Engineer: Our antibody Fv covers a short helix, its flanking loops and a nearby strand on a phenylacetic acid degradation protein from Actinomycetota.

The target: MEREGPFWDFVAGRAEPPPAARTLGWKLEDVDPSAGTIRIAFEARPEFLNPMGNVQGGFLAAMLDDTLGPALVATLEPDQFAPTIELKVNFLRPARTGTLVGTGRVVHRGGTIAFLEGDLRDAEGTVVATATATARIVRAG

The starting binder: VH: QVQLQQPGAELVKPGASVKLSCKASGYILTNYALNWVKQRPGQGLEWIGNIFLSYLSTHYNEKFKNKATLTVDTSSSTAYMQLSSLTSDDSAVYYCANDGYKHDYWGQGTLVTVSA VL: DIVMTQAAPSVPVTPGESVSISCRSSKSMKEILADRNLYWFLQRPGQSPQLLIYRVSKRASGVPDRFSGSGSGTAFTLRISRVEAEDVGVYYCLQIFQLRFTFGAGTKLELK

In silico complex, binder last:
């Protein structure tokens, strides 16, 4: 894979990050396109907290979406993109402010459909949420 | 075909300001940056800064952060660079440039001459 | 922060010869793919710069195959085989890092 296209431009610092990535504090820690795996650090900010003082589940889901999606996108050609069809999240433990780390994997990729899985961990390595996703692979143009 | 149109020359007095334009035609300004580059006579290329059209964020070479101000008028597809407190060191050709995936587009440059 | 060095300010050539132009960065880029944002430009006399090579080794549209780029880490090379008179000009390398541009000082290709 030649690592060309909008995703790689963003990762390489040639293009400005999407606003959602900035909001979530998205930072690439590792990617292996041949294995279809990725690791992303996020910043859980005080603005993400529910009334109980825990990170609201919707923000954890957004972090998982921004882990699983990029895992797939890193395997695509520059003119391909992959909208998510389904994201299912299980919330296992409360999450607090600070660093959260997402890991994602492409479980299976056909010509037009991909299946993804991953988890979100706190600074101590405890899994706070897991997710599965289905994405459609589409060629632009 | 994308074209970046710049005026050919500007003659200005020391201490004054000048606002240089860069008008895009034939294509919207890109999803990437519009860059400004300085070249003094007989010298190399020096990056001044850029502006990203998606969110209008700007980035400056530290040397120029108190000299240049970058803006865009999206309704007219025109980018601007204002240079302030001009001195003879500011006499140069100033290019605007827009990079693409496999292409680049450069204006023809504006020669700024700072002369009493 | 980052300095791009082109050690040779000029290189004399005879048409038909092959030549290499070097560019070196002051540090290796550790971010994923940051070292692949290395570009080569040609500025012919009286003209705006023109992109030749993007992402270290890929030729821009319309650039003859006698131009090639290579390199990794901190050391990068532009190679021109069978130099033609129209290749005269100044060659600049460019590193893009964290949305910022850094040009080398340029290497002038001159006919002997």
């Amino acid at each position: 894979m030649e690592r060309e296209g909008p995703f790689w431009d963003f990762v390489a610092g040639r293009a400005e990050p999407p606003p959602a990535a900035r909001t979530l504090g998205w930072k690439l820690e590792d990617v292996d396109p041949s294995a279809g795996t990725i690791r992303i650090a996020f910043e859980a900010r005080p603005e993400f907290l529910n009334p109980m003082g825990n990170v609201q589940g919707g923000f954890l889901a957004a972090m998982l979406d921004d882990t699983l999606g990029p895992a797939l996108v890193a395997t695509l050609e520059p003119d391909q993109f992959a909208p998510t069809i389904e994201l299912k999240v299980n919330f296992l433990r409360p999450a607090r402010t600070g660093t959260l780390v997402g890991t994602g994997r492409v479980v299976h990729r056909g010509g037009t459909i991909a299946f993804l899985e991953g988890d979100l961990r706190d600074a101590e390595g405890t899994v706070v949420a897991t997710a599965t996703a289905t994405a459609r692979i589409v060629r632009a143009g | 075909q994308v074209q970046l149109q710049q005026p050919g020359a500007e003659l200005v007095k020391p201490g004054a300001s000048v606002k240089l334009s860069c008008k895009a035609s034939g294509y919207i300004l890109t999803n990437y940056a519009l860059n400004w580059v300085k070249q003094r006579p007989g010298q190399g290329l020096e990056w001044i800064g850029n502006i990203f059209l998606s969110y209008l964020s700007t980035h400056y070479n530290e040397k120029f952060k108190n000299k240049a101000t970058l803006t865009v008028d999206t309704s007219s597809s025109t980018a601007y660079m204002q240079l302030s407190s001009l001195t003879s060191d500011d006499s140069a050709v100033y290019y605007c440039a827009n990079d693409g995936y496999k292409h680049d587009y450069w204006g023809q440059g504006t020669l700024v001459t700072v002369s009493a | 922060d980052i300095v791009m060095t082109q050690a040779a300010p000029s290189v004399p050539v005879t048409p038909g010869e092959s030549v290499s132009i070097s560019c070196r960065s002051s540090k290796s880029m550790k971010e994923i793919l940051a070292d692949r944002n290395l570009y080569w430009f040609l500025q012919r006399p009286g003209q705006s710069p023109q992109l030749l090579i993007y992402r270290v080794s890929k030729r821009a549209s319309g650039v003859p195959d006698r131009f090639s780029g290579s390199g990794s880490g901190t050391a990068f090379t532009l190679r021109i085989s069978r130099v033609e008179a129209e290749d005269v000009g100044v060659y600049y390398c460019l590193q893009i890092f964290q949305l910022r541009f850094t040009f080398g000082a340029g290497t002038k290709l001159e006919l002997k």

Analyst: Every structure and binding effect here is computed, not measured. HC and LC mark the binder's heavy and light chains, and unprefixed residues are the target's. Numbering is sequential along each chain.

Engineer: Does HC Y55V/LC I32M make this a better binder?

Analyst: No, a worse one, by prediction. HC Y55 rests against E16 and P19, and LC I32 against nonpolar V11, L28 and V31. The replacements may fit less snugly, but their placement is uncertain. The starting design remains the current lead.

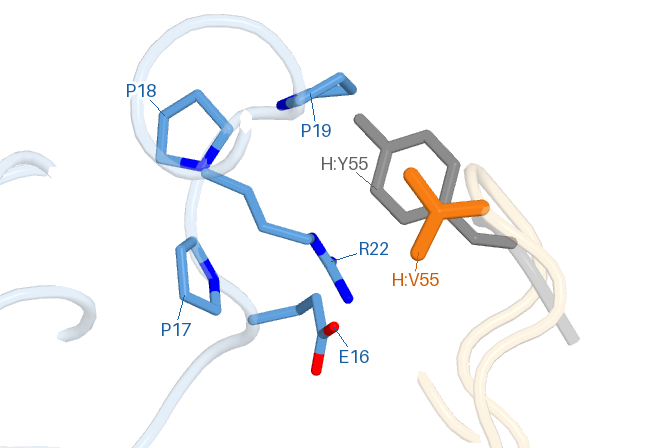
HC Y55V near E16, P19 and R22, with the old side chain gray, the new orange and target residues blue. In every panel, a dashed line is a polar contact in that particular model; the text counts only contacts that most of the models share.

Engineer: Is LC K58R/Q98T worth pursuing?

Analyst: No, it is predicted to bind worse. LC K58 forms salt bridges with E2 and E4, while LC Q98 grazes G13. Arginine keeps the charge, and without a reliable structure the loss is unexplained.

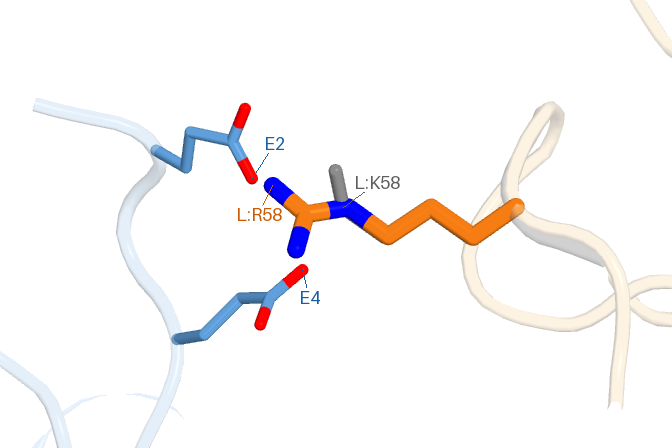
LC K58R near E2 and E4, with the variant laid onto the earlier pose.

Engineer: Is HC S54R/Y101T beneficial, detrimental or neutral?

Analyst: Beneficial, as modelled, so it becomes the current lead. HC 54 has no steady contact either way, and threonine at HC 101 gives up tyrosine's hydrogen bond and packing with E4. The contacts don't explain the gain.

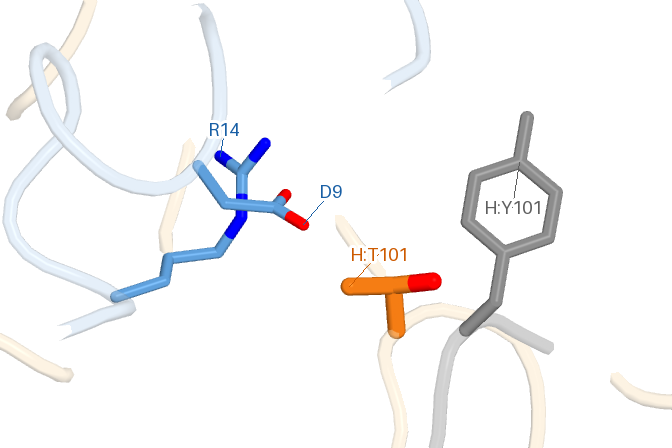
HC Y101T near D9 and R14, with the old binder laid onto the new pose.

Engineer: Does HC L29F/Y55R/S57T with LC L33I raise, lower or preserve binding?

Analyst: It sharply lowers predicted binding. In the current lead, HC Y55 meets P19, HC S57 hydrogen-bonds to E16, and LC L33 lies against W8 and A12. Any of these could suffer, but the variant's pose is unresolved.

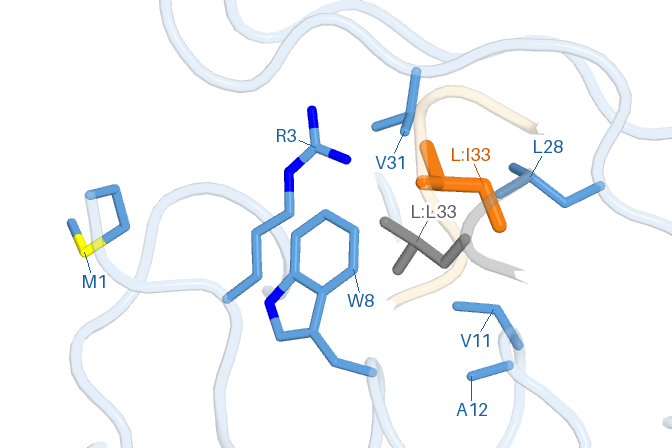
LC L33I near W8, V11 and A12.

Engineer: Does HC S57T/LC L99Y enhance binding?

Analyst: No, it greatly reduces computed binding. LC L99 lies along G13 through E16, with a backbone-to-backbone hydrogen bond to G13. Bulkier tyrosine might disrupt that fit, though no dependable pose shows it, and HC S57T may contribute.

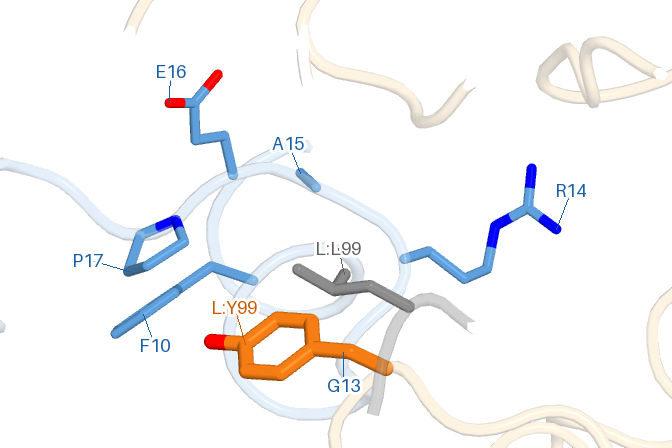
LC L99Y beside G13 through P17.

Engineer: Is binding enhanced by HC Y55I/LC I32F?

Analyst: No, it is predicted to be much diminished. HC Y55 loses the ring that meets P19, while phenylalanine may crowd L28, E29 and D30, where LC I32 sits. Neither replacement can be placed reliably.

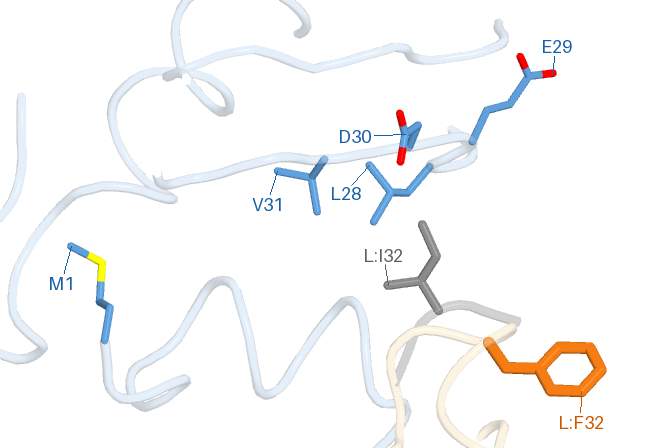
LC I32F beside L28 through V31.

Engineer: Does LC N37Q/Y39N make a better binder?

Analyst: No, a far worse one, as modelled. LC N37 hydrogen-bonds to R14 and the A12 backbone, while LC Y39 skims R14. Glutamine's extra length may misalign those bonds, though the new geometry is uncertain.

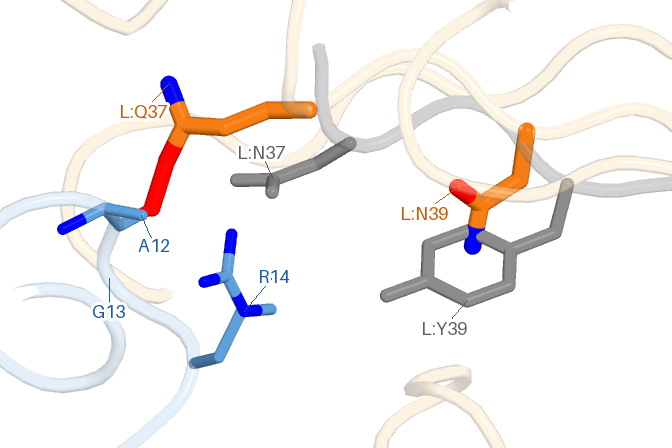
LC N37Q/Y39N near A12, G13 and R14.

Engineer: Is HC F52M/LC R36Y worth pursuing?

Analyst: No, its expected binding is far worse. HC F52 packs against A15 and E16, whereas LC R36 hardly reaches E2. Flexible methionine may replace the flat ring poorly, but no clear pose emerges.

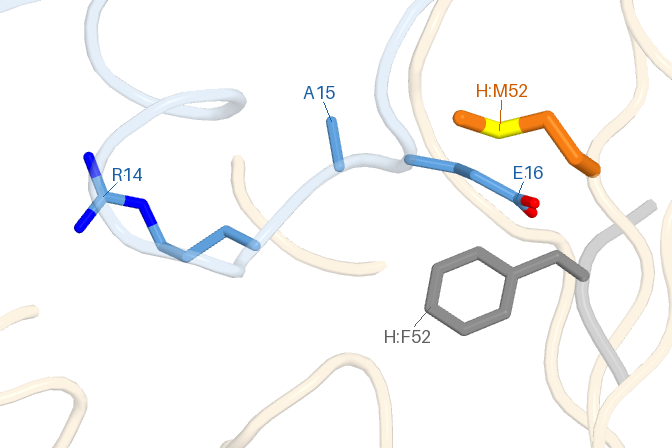
HC F52M near R14, A15 and E16.

Engineer: How would you label HC T101K with LC R36H/Q98Y/L99E?

Analyst: Strongly detrimental, by prediction. Of the four original residues, only LC L99 has substantial contacts. Glutamate there would put negative charge near E16, a plausible penalty, although this round gives no trustworthy structure and isolates nothing.

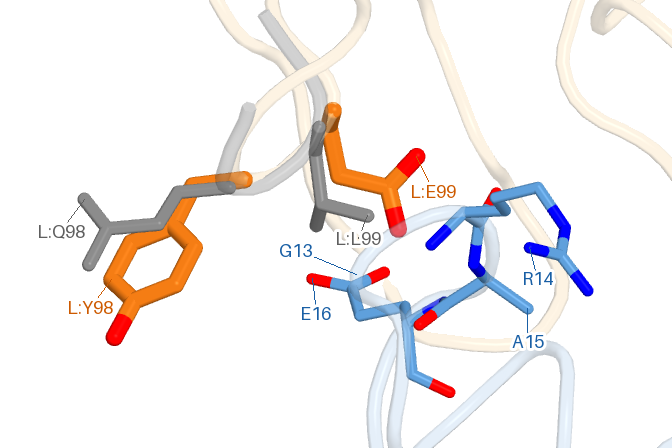
LC Q98Y/L99E near G13 through E16, with the variant laid onto the earlier pose.

Engineer: Does HC S57T/K102R with LC N37W/L99Y raise, lower or preserve binding?

Analyst: It lowers modelled binding steeply. HC S57, LC N37 and LC L99 all hydrogen-bond to the stretch from A12 to E16. Large rings may not fit there, though where they settle is unclear.

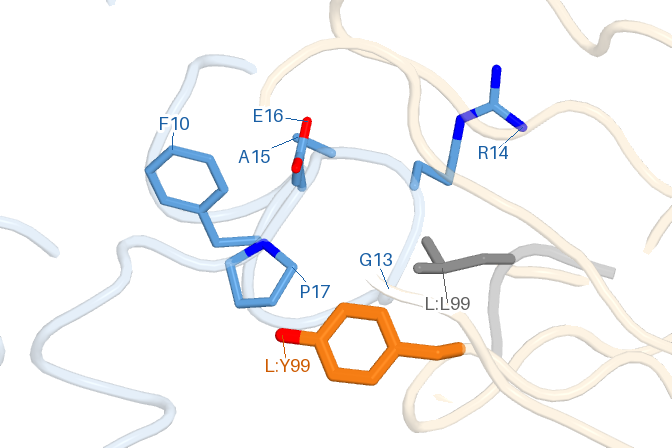
LC L99Y near F10 and G13 through P17.

Engineer: Does HC Y32S/F52W enhance binding?

Analyst: No, predicted binding is essentially unaltered. HC 32 makes no steady contact before or after. HC W52 keeps A15 and E16 and adds R14, and hydrogen bonds to E16 appear nearby. Lost LC packing with L28 and A12 may offset this. The current lead stays.

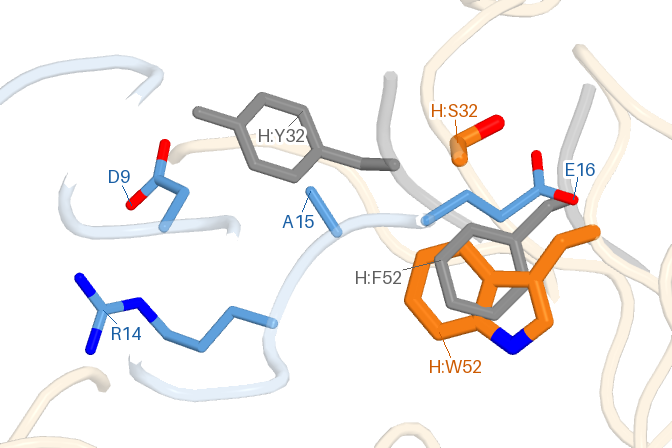
HC Y32S/F52W near D9, R14, A15 and E16.

Engineer: Is binding enhanced by HC Y55S/G100T/K102R with LC L33W?

Analyst: Yes, enhanced in the predictions, and this becomes the current lead. Where LC L33 met W8 and A12, tryptophan spans W8, V11, L28, D30 and V31, a largely nonpolar patch suited to a broad ring. HC 55 trades P19 packing for a hydrogen bond to E16, while HC 100 and HC 102 still lack steady contacts. Both new interactions may help, but neither is isolated.

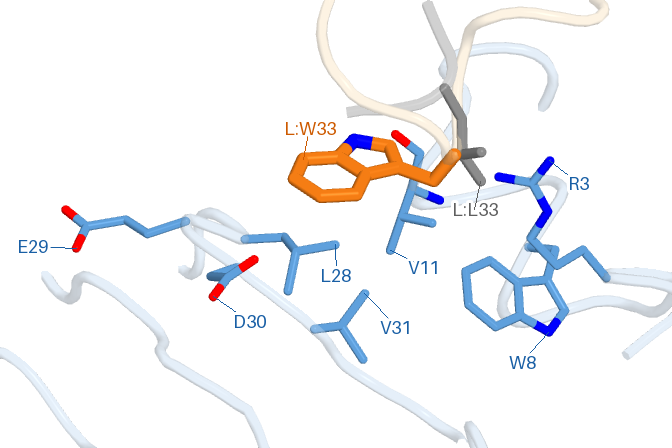
LC L33W near W8, V11 and L28 through V31.

Engineer: Does LC W33V/N37Q make a better binder?

Analyst: No, a far worse one, as computed. Valine touches the helix but no longer reaches the strand at L28, D30 and V31. Glutamine rests against A12 and R14 without asparagine's hydrogen bonds. Either loss could matter.

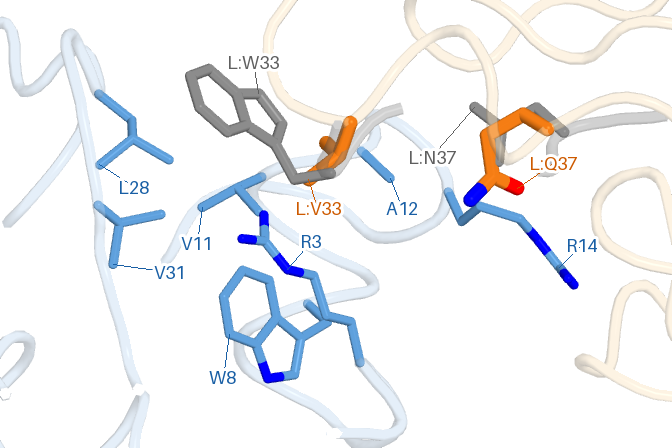
LC W33V/N37Q near W8, A12, R14 and L28.

Engineer: Is HC R102H/LC I96S worth pursuing?

Analyst: No, it is expected to bind far worse. HC 102 has no stable contact either way, and LC 96 loses only a glancing touch with G13. That doesn't explain so large a drop.

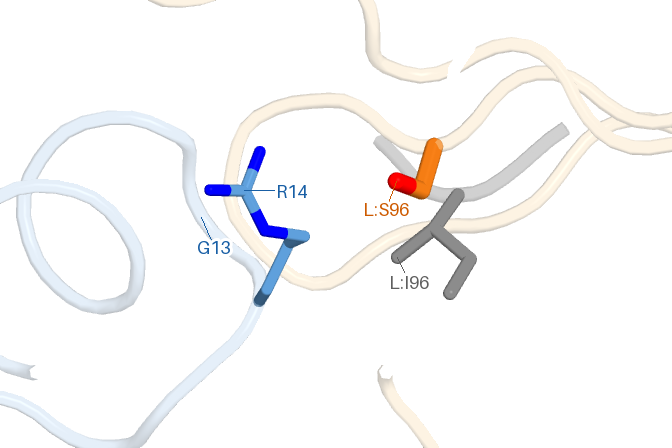
LC I96S near G13 and R14.

Engineer: Is HC N31I/LC Y39F beneficial, detrimental or neutral?

Analyst: Beneficial, by prediction, making it the current lead. HC 31 still lacks steady contacts, and LC 39 brushes R14 with or without its hydroxyl. LC A34 gains packing against A12, so the benefit may be indirect.

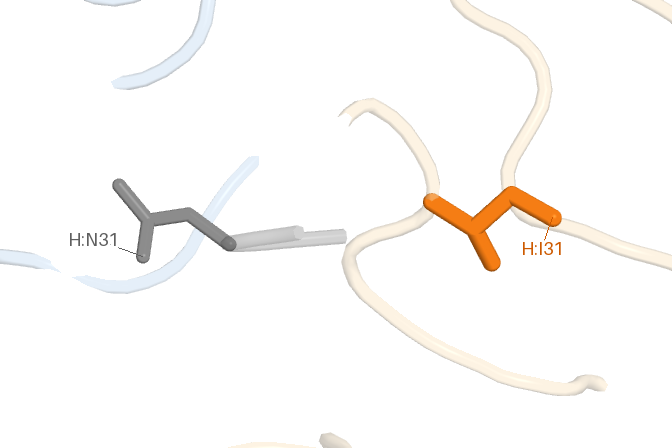
HC N31I, with the old binder laid onto the new pose and no target residue close enough to draw.

Engineer: Does HC F52S/S57K with LC N37D/R55Y raise, lower or preserve binding?

Analyst: It lowers predicted binding severely. HC F52 and HC S57 engage E16, LC N37 holds A12 and R14, and LC R55 bonds to the R3 backbone and forms a salt bridge with E4. Tyrosine cannot keep that bridge, but the pose is too uncertain to assign blame.

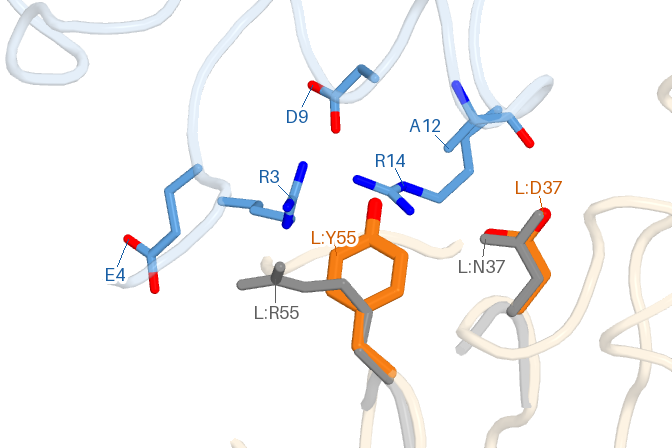
LC N37D/R55Y near R3, E4, A12 and R14, with the variant laid onto the earlier pose.

Engineer: Does HC R102Y/LC F39Q enhance binding?

Analyst: No, it greatly reduces modelled binding. HC Y102 only grazes E4 and P78, LC 39 loses its faint R14 contact, and LC A34 leaves A12. The LC F39 ring may have supported the surrounding loop.

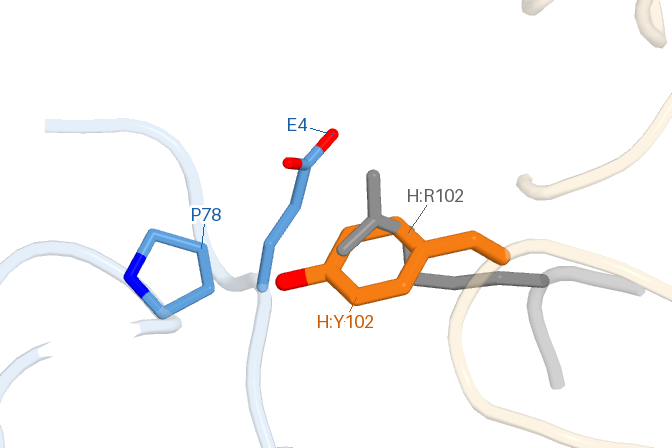
HC R102Y near E4 and P78.

Engineer: Which design is best overall?

Analyst: The one carrying HC N31I/S54R/Y55S/G100T/Y101T/K102R and LC L33W/Y39F. It is predicted to bind far better than the start, with moderate confidence in its interface.

Its sequence: VH: QVQLQQPGAELVKPGASVKLSCKASGYILTIYALNWVKQRPGQGLEWIGNIFLRSLSTHYNEKFKNKATLTVDTSSSTAYMQLSSLTSDDSAVYYCANDTTRHDYWGQGTLVTVSA VL: DIVMTQAAPSVPVTPGESVSISCRSSKSMKEIWADRNLFWFLQRPGQSPQLLIYRVSKRASGVPDRFSGSGSGTAFTLRISRVEAEDVGVYYCLQIFQLRFTFGAGTKLELK

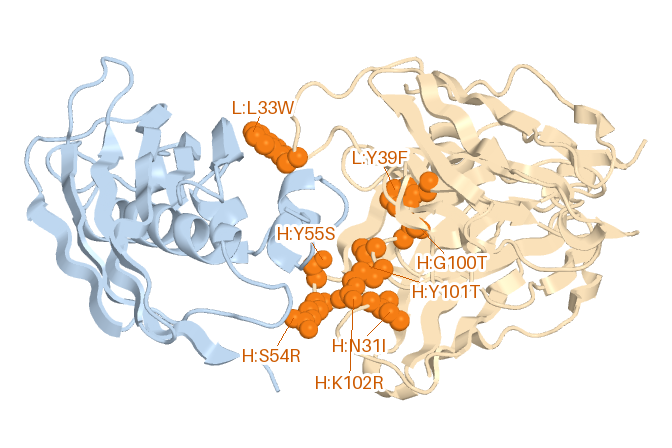
The final complex, with the target pale blue, the binder pale orange and mutated side chains as orange spheres.

Engineer: What does this target want from a binder?

Analyst: The predictions favor a broad aromatic at LC 33, spanning helix and strand, and a short amide at LC 37, hydrogen-bonding to A12 and R14. They favor leucine at LC 99 along the loop from G13 to E16, and arginine at LC 55 opposite E4. Around E16, they favor small hydroxyl side chains at HC 55 and HC 57 and an aromatic at HC 52. HC Y32 and HC T101 cover D9.

They disfavor variants that shrink LC 33, enlarge LC 37, put tyrosine or glutamate at LC 99, or swap the LC 39 ring for an amide. Every round combines mutations, so these preferences at single positions remain inferences.